A minibinder against holo-[acyl-carrier-protein] synthase

The surface covered by the binder lay across a β-sheet and its neighboring helices on holo-[acyl-carrier-protein] synthase from Nevskiaceae. The strands offered many nonpolar side chains, while the helices were rich in arginine and lysine. All structures and binding effects described here were predicted by computation, not measured.

Target sequence: MKPRAPAVPAATDGVAGQLHGVGVDILRVERMERLLDRHGRRVLVKLLCAAELREVRARTNTARALAMCFAAKEAFVKALGTGFSGVGYRDAGVIREHSGRPKLIFSRSMQARLRREGIGAAHLSLSDDGGMVCAYVVLERARQPDRG

Starting binder, a helical protein of 79 residues: MKDEEILSAKDLRKEFRANSALHKYFQEGKFKSIRALREAAEEMLERAKKAGDDSPEKKLQIKQLEKFLKFLAELEKGH

Predicted complex (target, then binder):
Amino acid sequence: MKPRAPAVPAATDGVAGQLHGVGVDILRVERMERLLDRHGRRVLVKLLCAAELREVRARTNTARALAMCFAAKEAFVKALGTGFSGVGYRDAGVIREHSGRPKLIFSRSMQARLRREGIGAAHLSLSDDGGMVCAYVVLERARQPDRG
Amino acid sequence: MKDEEILSAKDLRKEFRANSALHKYFQEGKFKSIRALREAAEEMLERAKKAGDDSPEKKLQIKQLEKFLKFLAELEKGH
Repeated sequence: MKPRAPAVPAATDGVAGQLHGVGVDILRVERMERLLDRHGRRVLVKLLCAAELREVRARTNTARALAMCFAAKEAFVKALGTGFSGVGYRDAGVIREHSGRPKLIFSRSMQARLRREGIGAAHLSLSDDGGMVCAYVVLERARQPDRG
Repeated sequence: MKDEEILSAKDLRKEFRANSALHKYFQEGKFKSIRALREAAEEMLERAKKAGDDSPEKKLQIKQLEKFLKFLAELEKGH
């Protein structure tokens, strides 16, 4: 007899694996070299959180490292969909895992904002070939229902 | 400190604004799932390869798309 409504379709209809947004940014390293030449190394402090600064300062090619961090922050903000209004460049950063894979890290305030907006996983793809840096950010919706 | 207005986040974005159609396609497409995004990226890669454009810029774009596809494939396996 019966009827047990299927538990899945109505409440979770179409939401499994849903994206919040996708961001893409492409940046020539040469442009970052010119920025560093004009303004000096204080641009690093303006743009980078402490964890990023440690990694960038250990690298041989500062402009390339900075370009990768900058492109990732831009791609993240684009994926978020709000621009940098109310968002500092140091609220999202890039570090390398043991494997060398790039990973996004977030300030406490940004983590709280992502939770409030129903954003779960944040994924980063970062490439650097021929002096052209490309960053892709994919933001997934959280699996739990939105607050509201 | 000198040059602080020039180094604002807003000014830096103006300096490095990208205008490629690829940027707009992925951002404005509002793709609903990782699978849809991967299928769109595959279509873009196929078009780029079929165009026969051997310029250094296009070869680089193809390489970057191929890396993005591997990335999306790994994400898709997690679902």

Each candidate carried one mutation and was compared with the template, the best design up to that point.

1. Q64A shortened a glutamine in the binder's fourth helix that hydrogen-bonded to the backbone of target M132 and rested against C134. The candidate ranked higher and became the template. Alanine gave up the hydrogen bond but stayed against C134, and the pose shifted, bringing binder F26, L37 and L60 onto target V22, V138 and S127, respectively. The smaller side chain probably let the helix settle more comfortably on the sheet.

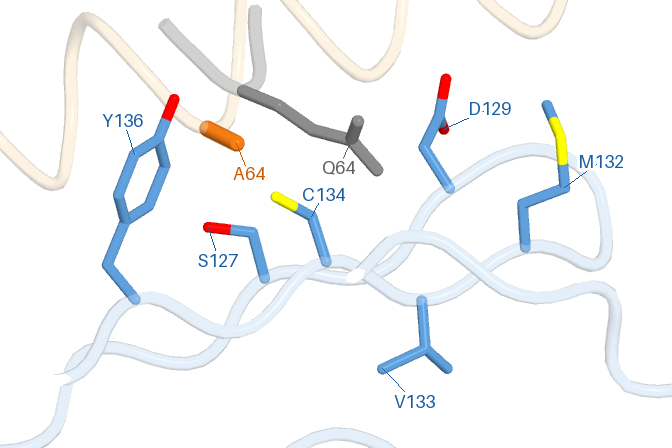
Q64A near target M132, C134 and Y136, with the old side chain in gray, the new one in orange and target residues in blue. Throughout, dashed lines are the polar contacts of just the one model drawn; the description keeps to bonds found in a majority of the models.

2. F68N replaced a ring in the same helix that lay against target Y136 and V138. This candidate ranked far lower. Asparagine still touched Y136 and formed a hydrogen bond to target S125, but no longer reached V138. The polar contact was apparently a poor exchange for a broad hydrophobic face.

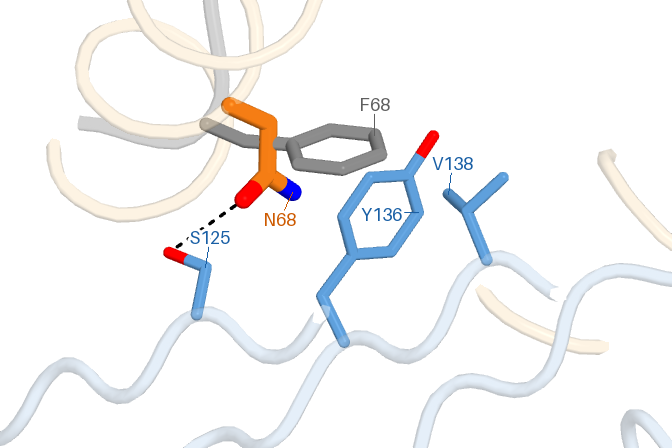
F68N with target S125, Y136 and V138.

3. In the binder's second helix, F26T exchanged a phenylalanine that packed against target V22 and Y136. The result ranked far below the template. Threonine only grazed V22, the pose moved, and binder L37 lost its contact with target V138. The ring probably filled space that a short side chain could not, helping to seat its neighbors too.

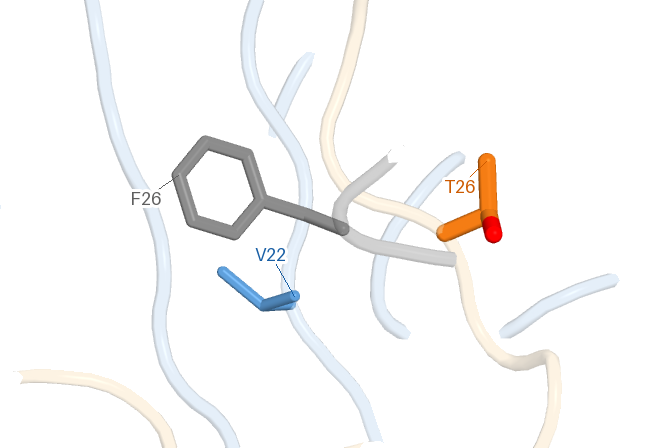
F26T beside target V22, with the old binder superposed on the new pose.

4. I6M altered a first-helix residue that leaned on target H39. The ranking was essentially unchanged, so the template stayed. Methionine found no stable partner, and the salt bridge from binder D3 to target R42 disappeared, suggesting that neither contact contributed much in this pose.

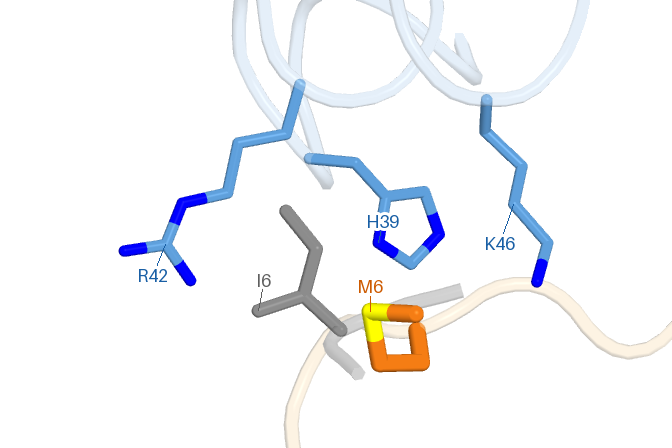
I6M with target H39, R42 and K46.

5. L60H changed a fourth-helix leucine nestled against target S127 to D129 and M132 to C134. It ranked lower. Histidine kept these neighbors and added hydrogen bonds to the backbone of D129 and C134, while binder K32 lost its backbone hydrogen bond to target L19. The new bonds may not have repaid the cost of taking a polar ring out of water.

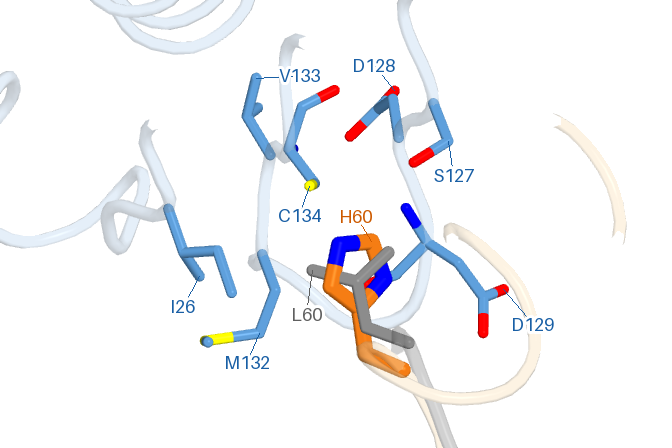
L60H among target S127, D128, D129, M132, V133 and C134.

6. F31M replaced a binder loop residue that just brushed target L19. The candidate ranked level with the template and was not kept. Methionine made the same marginal contact, so the ring seemed to offer nothing special here.

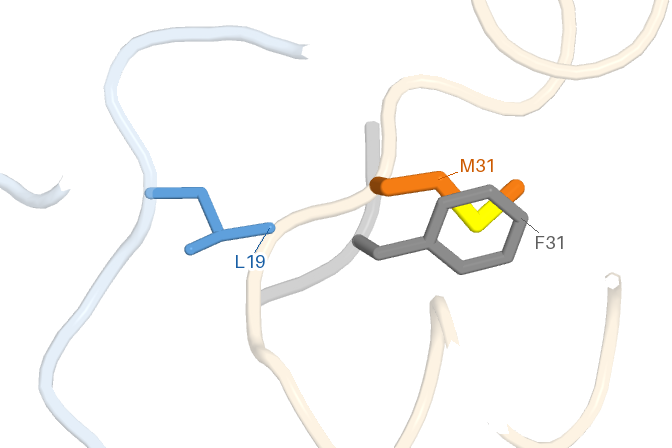
F31M beside target L19.

7. At the binder's C-terminus, H79R replaced a histidine in faint contact with target E140. The rank hardly moved, and the template was retained. Arginine only skimmed target H123 and E140 and formed no salt bridge, perhaps because a mobile chain end holds a charge poorly in place.

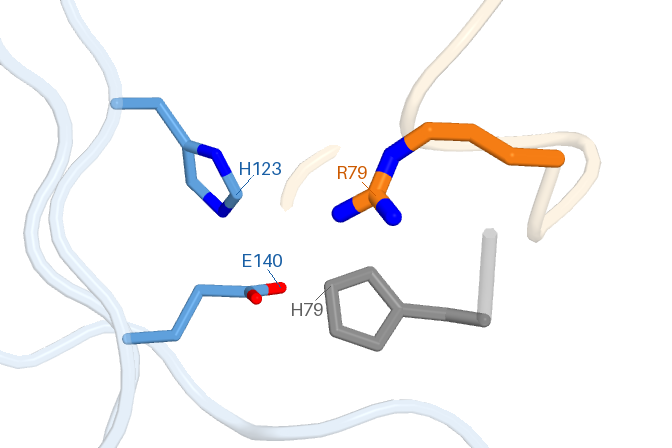
H79R near target H123 and E140, with the old binder superposed on the new pose.

8. I34M changed a third-helix residue that lightly touched target L19 and E140. The candidate ranked below the template. Methionine packed more fully against both and reached V138, but salt bridges from binder D3 and E74 to target R42 and R101 were lost. The longer side chain may have improved the local fit at the expense of distant contacts.

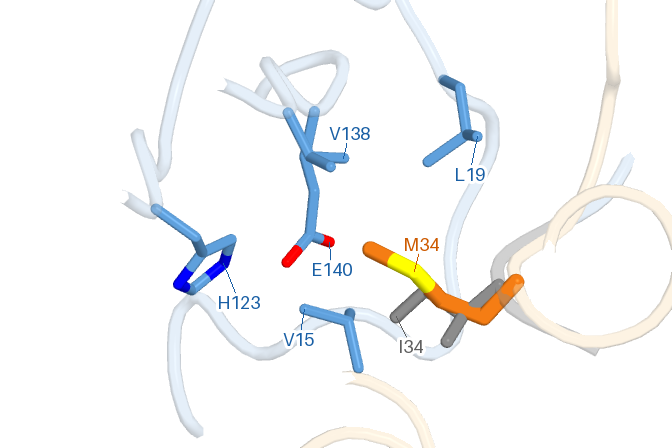
I34M with target L19, V138 and E140.

9. D3N removed the charge from a first-helix aspartate that formed a salt bridge with target R42. It ranked about the same and was set aside. Asparagine made no lasting contact with the target. As candidate 4 had suggested, this ion pair appeared dispensable, perhaps because water competed well for both partners.

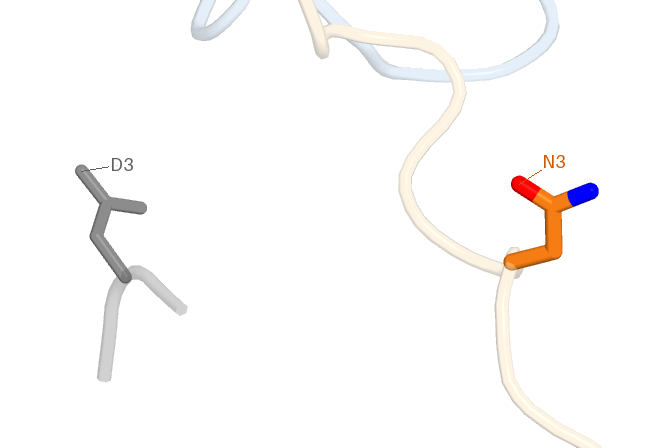
D3N with the old binder superposed on the new pose and no target residue near enough to show.

10. F16K put a lysine in place of a second-helix phenylalanine that rested on target F70. The candidate ranked higher and took over as the template, now Q64A/F16K. Lysine had no steady partner on the target, but the pose shifted: binder M1 met target V43 and K46, and binder E5 formed a salt bridge with R38. The gain probably came from this rearrangement, which removing the ring may have allowed.

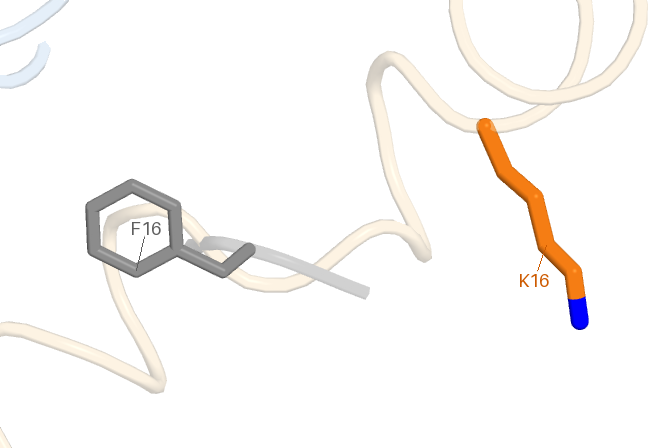
F16K with the old binder overlaid on the new pose and no target residue close enough to draw.

11. L37I moved the branch point of a third-helix side chain that packed against target L19, V22 and V138. The ranking showed no real change, and leucine was kept. Isoleucine touched the same residues, suggesting that this nonpolar patch accepted either shape.

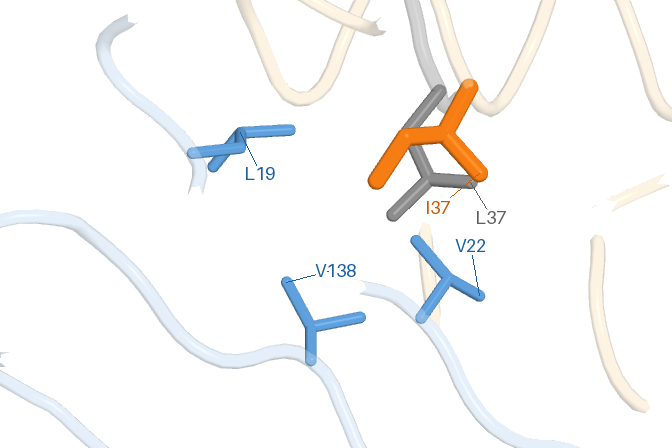
L37I with target L19, V22 and V138.

12. L7E introduced an acid at a first-helix position in glancing contact with target R31 and Y89. This candidate ranked alongside the template without displacing it. Glutamate found no steady partner, and the salt bridge from binder E5 to target R38 was lost. Mere proximity to a basic surface seemed insufficient to make an acid useful.

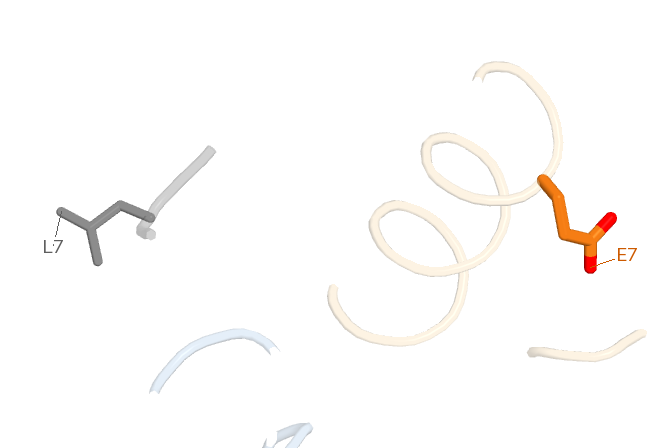
L7E with the old binder superposed on the new pose and no target residue near enough to show.

13. K32D reversed the charge of a binder loop residue that grazed target G17, Q18 and L19. It ranked higher, and Q64A/F16K/K32D became the template. Aspartate touched the same residues just as lightly, while binder A9 and K10 lost contacts with target R31 and D25. The contacts did not explain the gain, though a less positive binder might suit this arginine-rich target.

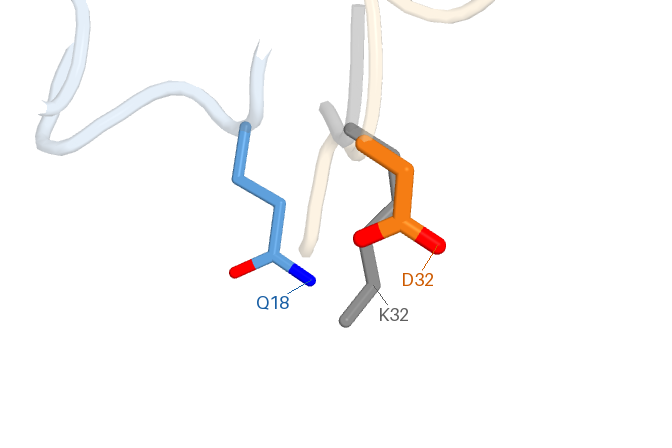
K32D beside target Q18.

14. K67L replaced a fourth-helix lysine that lay along target Y136. The candidate ranked lower. Leucine left Y136 and only brushed S125 and S127, and binder E15 lost its salt bridge to target R28. Lysine's long, flexible hydrocarbon stem probably reached the tyrosine in a way that branched leucine could not.

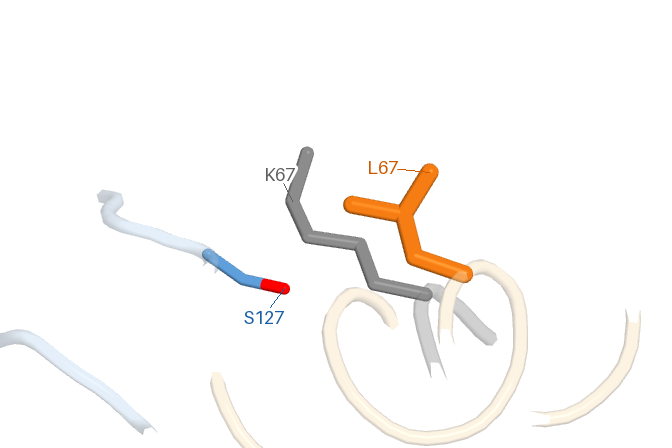
K67L near target S127, with the old binder superposed on the new pose.

15. D11E lengthened a binder loop aspartate that formed a salt bridge with target R31. Its rank fell below the template's. Glutamate paired with target R28 instead and came close to the like charge of target E30. The pose shifted, and binder E15 stopped packing against R28 and M132. The extra methylene apparently carried the charge to a less favorable spot.

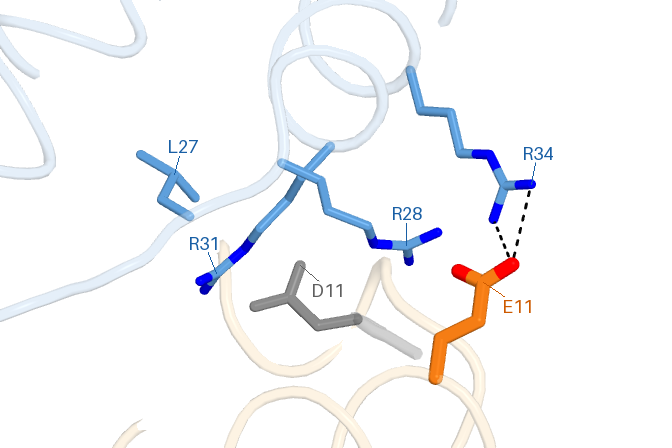
D11E with target L27, R28, R31 and R34.

16. N19T changed a second-helix asparagine that packed against target I26 and hydrogen-bonded to its backbone. The candidate ranked lower. Threonine lost the bond and scarcely reached I26, binder F26 left target V24, and binder E15 traded its salt bridge with R28 for one with R31. The amide probably had the reach and geometry needed to hold this helix against the strand.

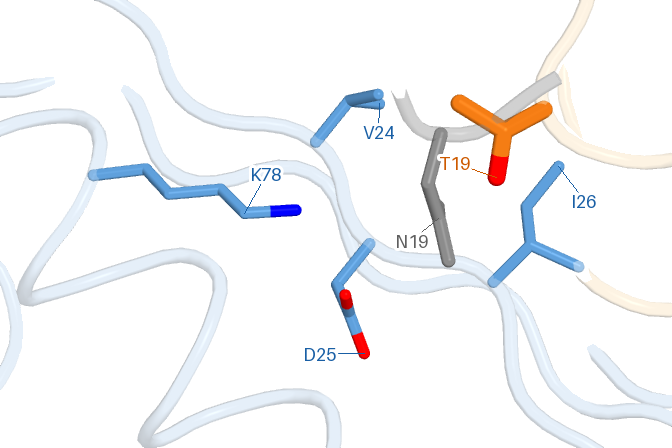
N19T with target V24, D25, I26 and K78.

The best design overall was Q64A/F16K/K32D, which ranked far higher than the start and had a confidently predicted interface.

Final binder: MKDEEILSAKDLRKEKRANSALHKYFQEGKFDSIRALREAAEEMLERAKKAGDDSPEKKLQIKALEKFLKFLAELEKGH

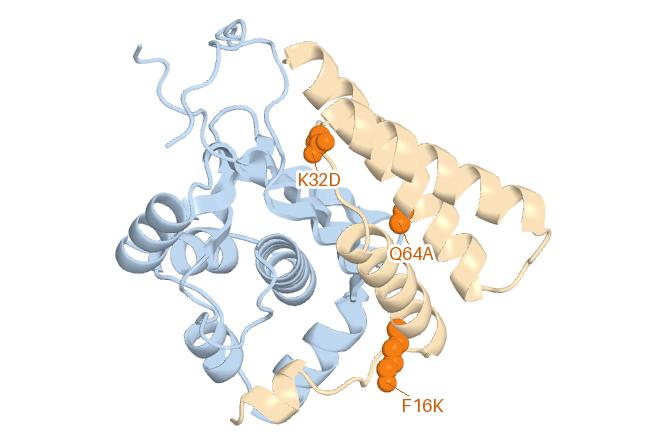
The final complex, with the target in pale blue, the binder in pale orange and side chains that differ from the start as orange spheres.

The predictions favored a hydrophobic center on the target's sheet. Binder F26 and F68, which covered target V22, V24 and Y136 in the final model, mattered most: small polar replacements for either ring were very costly. Around them, the models preferred alanine to glutamine at binder position 64, leucine to histidine at 60 against target M132, and isoleucine to methionine at 34. Position 37 took leucine or isoleucine against target L19 and V22.

Toward the edges, the predictions favored side chains of the right reach: binder N19 for the backbone of target I26, D11 for R31, and K67 for Y136. They also preferred lysine at binder position 16 and aspartate at 32, although neither made a firm contact. The mutations tried at positions 3, 6, 7, 31 and 79 made little difference. Above all, the predictions argued against trading nonpolar packing on the sheet for new hydrogen bonds, and against assuming that a longer side chain or an extra contact would improve the fit.